A binder for this site has a mixed chemical problem to solve. The target, a stage 0 sporulation protein A homolog from Carboxydothermus (possibly a single domain of it), presents greasy helical side chains beside loops bearing polar and charged groups. Covering the first sheds water, while covering the second can leave hydrogen-bonding groups without partners. Every structure and binding outcome here is computed, and none is measured.

The target sequence: MQVLVADDQPGIRMLLKIILEQMGFGVHEAKNGQEAVEKALNIRPGLIIMDMRMPYKSGDEAIAEIHSFLPQTDFIVMTAYTAPEVLERIDRKKVFEVVAKPFDVEEFKMILNKYLKEKFPWKYSFV

The starting design, a 73-residue minibinder: SLSEAERRKPRAQLRDSKRELRINQEKLAEVKAKFKANKDGKRKKELQFEIRMVKLLIRVYRIIIRYLERLLA

Folding the sequences together gives this model.
Amino acid sequence: MQVLVADDQPGIRMLLKIILEQMGFGVHEAKNGQEAVEKALNIRPGLIIMDMRMPYKSGDEAIAEIHSFLPQTDFIVMTAYTAPEVLERIDRKKVFEVVAKPFDVEEFKMILNKYLKEKFPWKYSFV
Amino acid sequence: SLSEAERRKPRAQLRDSKRELRINQEKLAEVKAKFKANKDGKRKKELQFEIRMVKLLIRVYRIIIRYLERLLA
């Protein structure tokens, strides 16, 4: 499965790439919301890990646009803002999980493992 | 083990990650000093959030460095 990681922090992108590649995924990177939309068109990823606060195009704008042509793509959203009005803008049908920033790296790994168990139960039965 | 050609990219990544770690460690000291000097409650909350984000980046780069050092060993 192909995963797109959209975050403007290069260290976070590199860390997530390392973790996801170790889980057997093909990983692509975007450093802003506009690049995320463009790359989603070409890559058609099954999962997008999306930072909600990026330059040029916000994560919620990018999610809405990507969903219009990839309705089956799952999202994991990262946000500094967990206020109710921000959470209300998130379409819960598309978003598997919302992760607060700053996040604990081990907690983020647990969220990824939960996603894998739910999406690919046949693969995870050996671990 | 990796060939010399395969080691070039991880070596560059390791150098860059060590530089980024140092930059963020210096940033942490700077932001902590601003936090101690500031009396405005709203500004202190913003600085405290920035401290937490910089601490995340420091941890992130430490993990990356450890991974790359093991890969290159």

The binder lays its second helix across the site, with a smaller contribution from its first. Each step alters the incumbent, the best design so far. Swapped residues always belong to the binder, and the partners they touch belong to the target.

Step 1 is Q13W/I64M/Y67W. Gln13 rests on target Met14, Ile64 on Gly11, Met14 and Leu15, and Tyr67 on Ile18. By the score, the variant is far inferior, and the starting design stays. No reliable binding arrangement emerges. Two bulky indoles and a longer, flexible chain may overcrowd this helical face, though their effects cannot be separated.

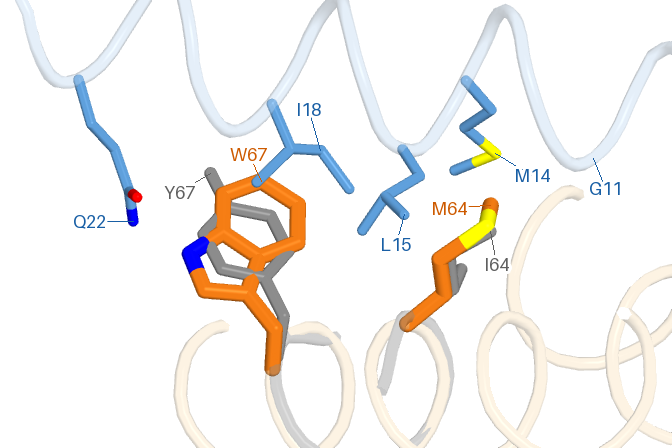
I64M and Y67W, overlaid on the earlier pose near target Met14, Leu15 and Ile18, with old side chains gray, new ones orange and target residues blue. Here and below, any dashes link polar atoms that lie close in one sampled model; only those that persist from model to model count as bonds in the text.

Step 2, M53D/L56I/L57E/I63N, replaces four hydrophobic residues. Met53 touches target Lys101 and Pro102, Leu56 touches Pro102 and Phe103, Leu57 meets Ile12, and Ile63 meets Leu15 and Val105. The result is superior by the score and becomes the incumbent. The binder shifts: Asp53 makes a backbone hydrogen bond with Gln9, Ile56 keeps Pro102, and Asn63 bonds to the Phe103 backbone and lies against Asp104. Glu57 rests on Gln9 and hydrogen-bonds to the backbone of Gly11 and Ile12. The first turn of a helix has unpaired amide hydrogens, so a carboxylate plausibly suits this spot, although the four swaps share the credit.

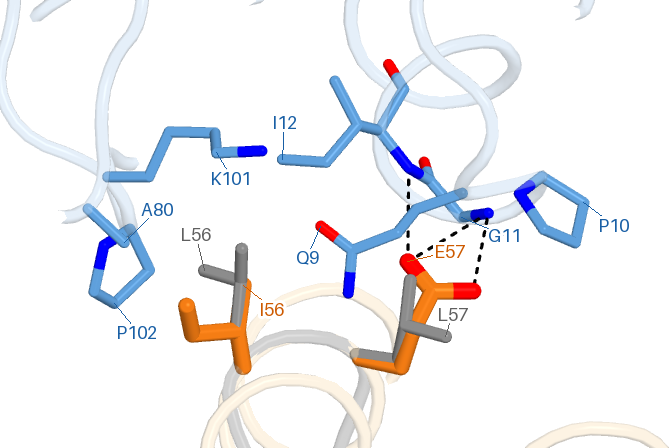
L56I and L57E near target Gln9, Gly11, Ile12 and Pro102, with the old binder overlaid on the new pose.

In step 3, S17A/F49Q, the departing Ser17 only grazes target Met14, while Phe49 now lies against target Arg53 and Tyr81. The score rates this pair superior, and both swaps carry forward. Ala17 remains peripheral, and Gln49 keeps the arginine contact while hydrogen-bonding to Tyr81. An amide may suit these polar neighbours better than a phenyl ring does, and alanine may also steady the binder's helix.

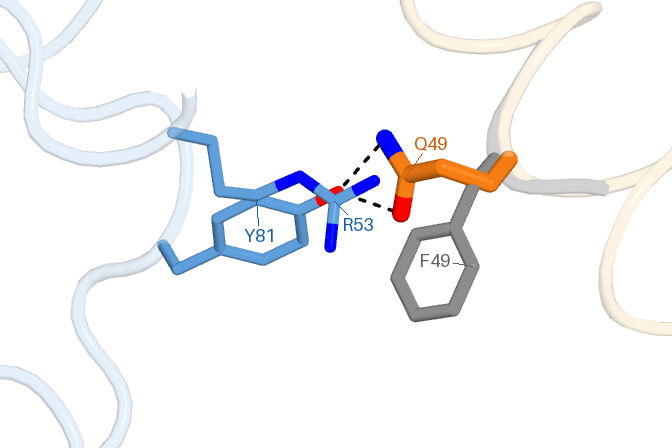
F49Q beside target Arg53 and Tyr81.

Step 4 tries E57D/Y61D/I64A. Glu57 holds the target backbone at Gly11 and Ile12, Tyr61 covers Gly11 and bonds to its backbone, and Ile64 sits on Met14 and Leu15. This combination proves far inferior by the score, and the model cannot place it with confidence. All three side chains shrink, so the likely costs are lost reach and lost hydrophobic cover.

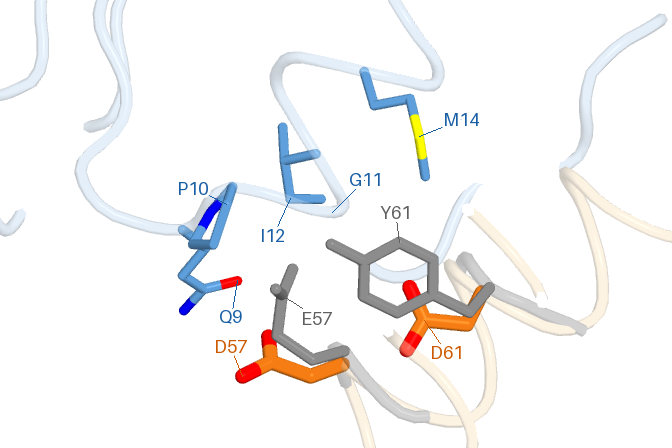
E57D and Y61D near target Gln9, Gly11 and Ile12.

Step 5 pairs two swaps, Q49M/I64K, at the glutamine bonded to target Tyr81 and the isoleucine on Met14 and Leu15. The score puts it far below the incumbent. Again there is no dependable pose. Lysine is the stronger suspect, since burying a charge against hydrophobic side chains is costly.

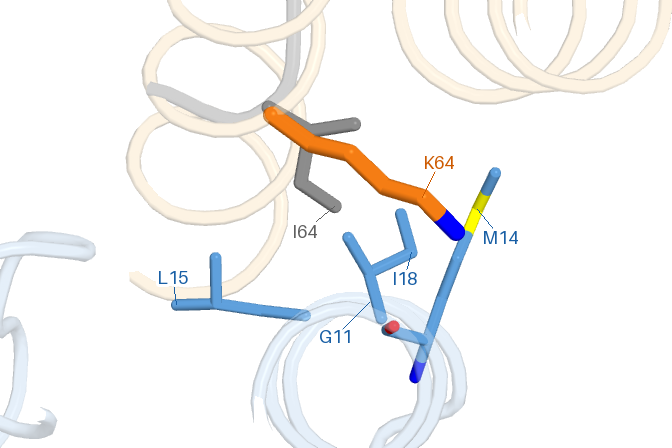
I64K, overlaid on the earlier pose near target Met14, Leu15 and Ile18.

Step 6 is Q49D/R59Y. Gln49 contacts target Arg53 and Tyr81, and Arg59 leans on Pro102. The two designs are about level by the score, so the incumbent stays. Asp49 forms a salt bridge with target Arg53 in place of the Tyr81 bond, Tyr59 still covers Pro102, and binder Asn63 loses its backbone bond. Gains and losses may simply cancel.

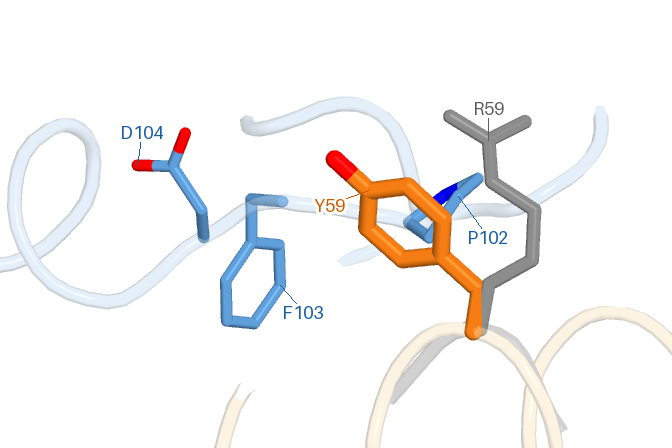
R59Y beside target Pro102, Phe103 and Asp104.

Step 7 brings K9Y/Y61F/I64A. Binder Lys9 forms a salt bridge with target Glu21, Tyr61 bonds to the Gly11 backbone, and Ile64 covers Met14 and Leu15. A far inferior score follows. Tyr9 offers Glu21 a neutral hydrogen bond, Phe61 touches Gly11 and Met14 without a hydroxyl to donate, and Ala64 hardly reaches Leu15 and Ile18. Weakening an ion pair, a backbone bond and a hydrophobic contact together probably explains the drop.

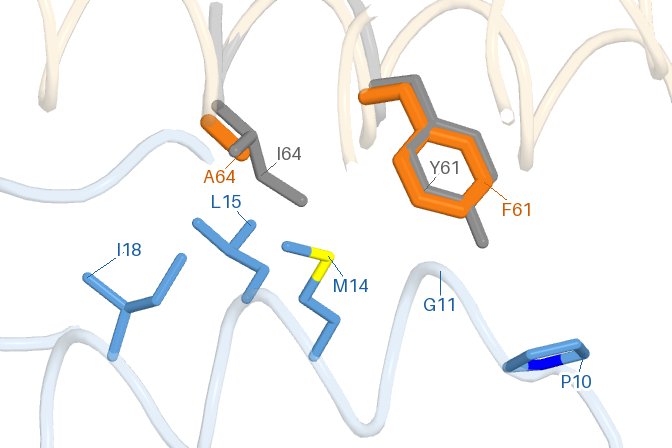
Y61F and I64A near target Gly11, Met14, Leu15 and Ile18.

In step 8, D16I/E57W/V60T, Asp16 skims target Met14, Glu57 caps the start of the target helix, and Val60 nestles against Gly11, Ile12 and Leu15. The variant comes out far inferior by the score. Ile16 gains contact with Met14 and Thr60 keeps all of valine's partners. Trp57 bonds to Gln9 but not to the helix backbone, and binder residues 49 and 53 lose contacts nearby. Loss of the cap is a plausible cause.

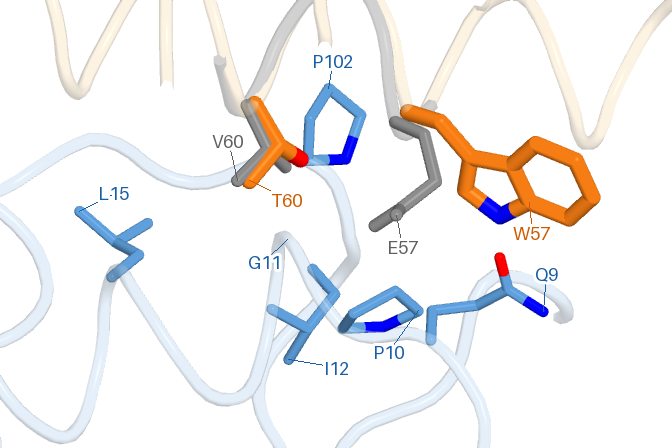
V60T and E57W near target Gln9, Gly11, Ile12 and Leu15.

Step 9, K9R/E57I/R59K, alters the lysine paired with target Glu21, the capping glutamate and the arginine on Pro102. By the score it too is far inferior. Arg9 retains the salt bridge but approaches the like charge of target Lys17, and Lys59 stays on Pro102. Ile57 merely rests on Gln9, and binder Asp53 trades its Gln9 bond for one to Tyr81. Both the repulsion and the missing cap may contribute.

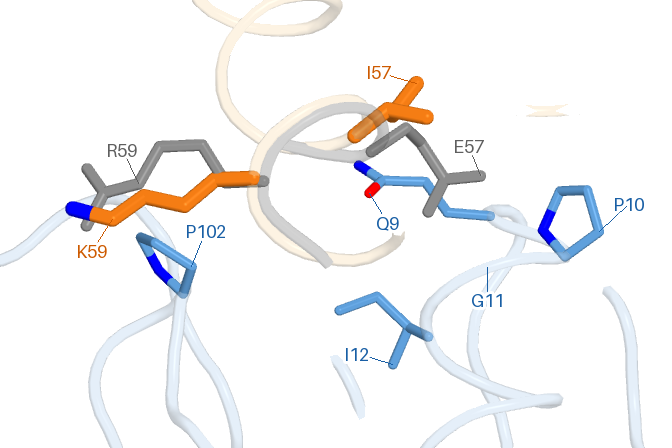
E57I and R59K near target Gln9, Gly11, Ile12 and Pro102.

Step 10 makes Q49H/E57M/Y67F. Besides Gln49 at target Tyr81 and Glu57 at the helix start, it changes Tyr67, which lies across Ile18, Gln22 and Val105 and hydrogen-bonds to Gln22. The incumbent is far superior by the score. His49 finds no lasting partner, Met57 touches Gln9 and Ile12, and Phe67 keeps the ring's packing. All three positions lose their hydrogen bonds, and packing apparently cannot compensate.

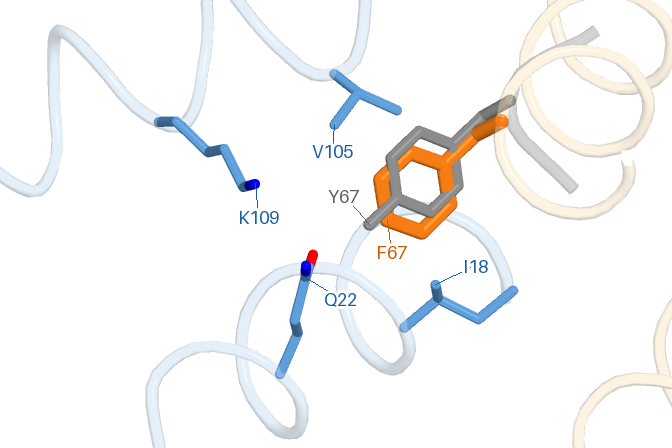
Y67F among target Ile18, Gln22, Val105 and Lys109.

Step 11 is K9E/A17L/Y67H, replacing the lysine at target Glu21, the alanine near Met14 and the tyrosine bonded to Gln22. Its score is inferior by a wide margin. Leu17 reaches Met14, but Glu9 has no steady contact and His67 touches only Val105. Binder Glu57 and Asn63 each lose a backbone bond. Reversing the charge opposite Glu21 could be loosening the whole interface.

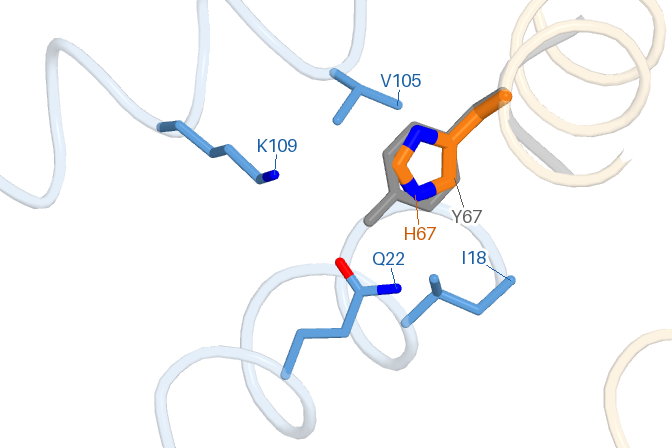
Y67H near target Ile18, Gln22, Val105 and Lys109.

In step 12, Q13N/Q49M/N63I, Gln13 starts on target Met14 and Ile18, Gln49 on Arg53 and Tyr81, and Asn63 on the Phe103 backbone and Asp104. The score is essentially unchanged, and nothing carries forward. Asn13 keeps only Met14, Met49 keeps only Arg53, and Ile63 turns to Leu15. The hydrogen bonds from positions 49 and 63 thus seem negotiable. Tolerance of Q49M here also strengthens the case against Lys64 in step 5.

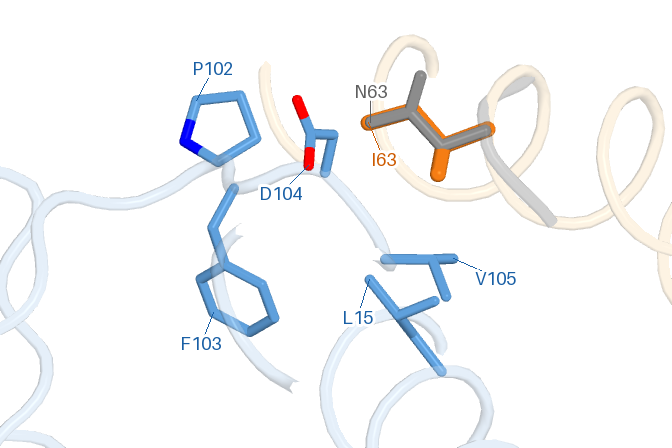
N63I near target Leu15, Phe103, Asp104 and Val105.

Step 13, I56Q/E57Y, changes neighbours that touch target Pro102 and cap the helix, respectively. The pair is far inferior by the score. Gln56 just brushes Gln9, Tyr57 lies against it without backbone bonds, and binder Arg59 also leaves Pro102. Losing both the cap and the proline cover probably unseats this end of the interface.

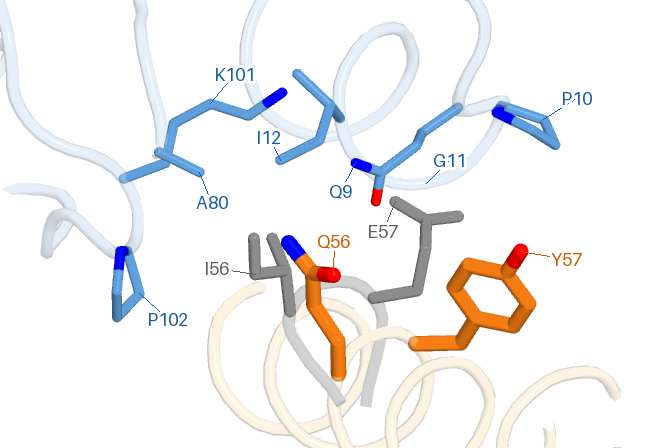
E57Y and I56Q near target Gln9, Gly11, Ile12 and Pro102.

Step 14 combines R59V/V60T/Y67H. Arg59 lies on target Pro102, Val60 on Gly11, Ile12 and Leu15, and Tyr67 on Ile18, Gln22 and Val105. The score finds this variant superior, making it the incumbent. Val59 and Thr60 preserve the earlier contacts, while His67 gives up Ile18 but keeps Val105 and the bond to Gln22. The contacts do not explain the gain. Still, V60T and Y67H are tolerated here, which suggests that their companions caused much of the harm in steps 8 and 11.

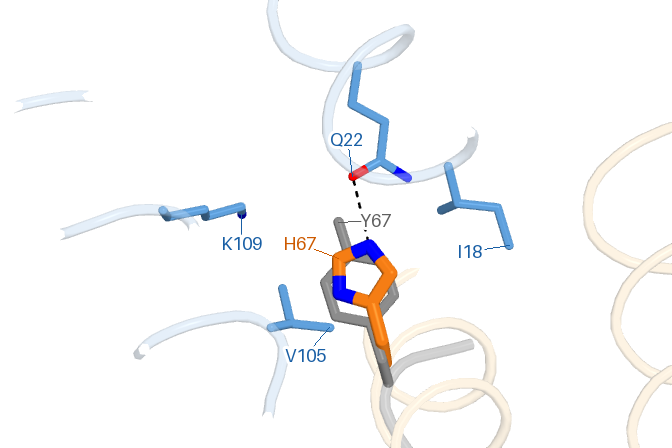
Y67H beside target Ile18, Gln22, Val105 and Lys109.

Step 15 is R52E/D53N. Arg52 scarcely meets target Tyr81, while binder Asp53 has its backbone bond with Gln9 and a salt bridge to target Arg53. Neither design is clearly superior by the score, so the incumbent remains. Glu52 makes no persistent contact, and Asn53 keeps the Gln9 bond without the salt bridge. That ion pair appears to add little, perhaps because water competes for it.

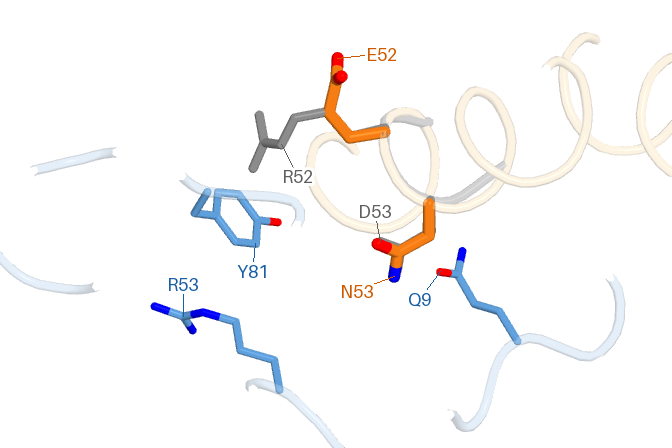
D53N and R52E near target Gln9, Arg53 and Tyr81.

Step 16, A17D/R52Y/Y61F, changes two residues that only graze target Met14 and Tyr81, along with the tyrosine bonded to Gly11. The outcome is a far inferior score. Asp17 and Tyr52 have no stable partners, and Phe61 covers Gly11 without bonding to it. Binder Lys9 also loses its salt bridge to Glu21. The missing hydroxyl may matter, as may an aspartate disturbing the binder's first helix.

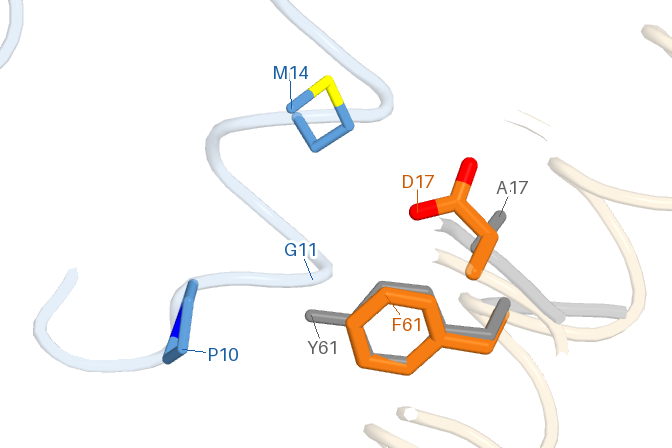
Y61F and A17D near target Pro10, Gly11 and Met14.

Step 17 tries Q13W/I56T/H67L. Gln13 touches target Met14 and Ile18, Ile56 touches Pro102, and His67 contacts Val105 and bonds to Gln22. The variant is inferior by the score. Trp13 and Thr56 keep the same partners, but Leu67 moves onto Ile18, abandoning Gln22 and Val105. Losing that polar contact is one possible cause, though it is not isolated.

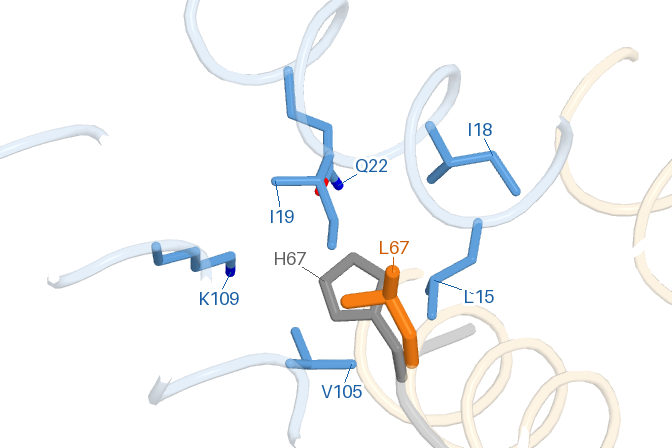
H67L near target Ile18, Gln22 and Val105.

The best design overall comes from step 14 and retains the swaps of steps 2 and 3. It is far superior to the start by the score, and its interface is predicted with confidence.

The final sequence: SLSEAERRKPRAQLRDAKRELRINQEKLAEVKAKFKANKDGKRKKELQQEIRDVKIEIVTYRNIIRHLERLLA

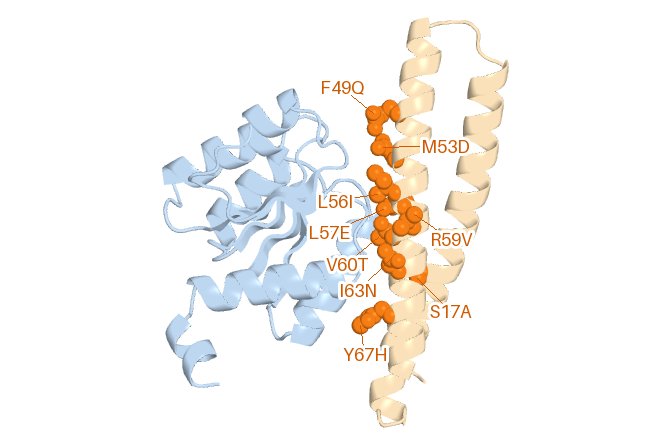
The final complex, with the target pale blue, the binder pale orange and side chains that differ from the start shown as orange spheres.

The predictions favor a binder that satisfies the backbone at the start of the target helix and covers the hydrophobic surface beside it. That means glutamate at binder position 57 for Gly11 and Ile12, tyrosine at 61 for Gly11, and isoleucine at 64 for Met14 and Leu15, with lysine at 9 facing Glu21. Every variant that gives up one of these is predicted to be far inferior, although always alongside other swaps.

Around that core, the models favor a small branched residue at 60, nonpolar contact with Pro102 from 56 and 59, and a ring at 67 that can hydrogen-bond to Gln22. Positions 49, 52, 53 and 63 appear more forgiving. The changes to avoid, on these predictions, are shortening or removing the carboxylate at 57, dropping the hydroxyl at 61, shrinking or charging position 64, and placing an acid opposite Glu21.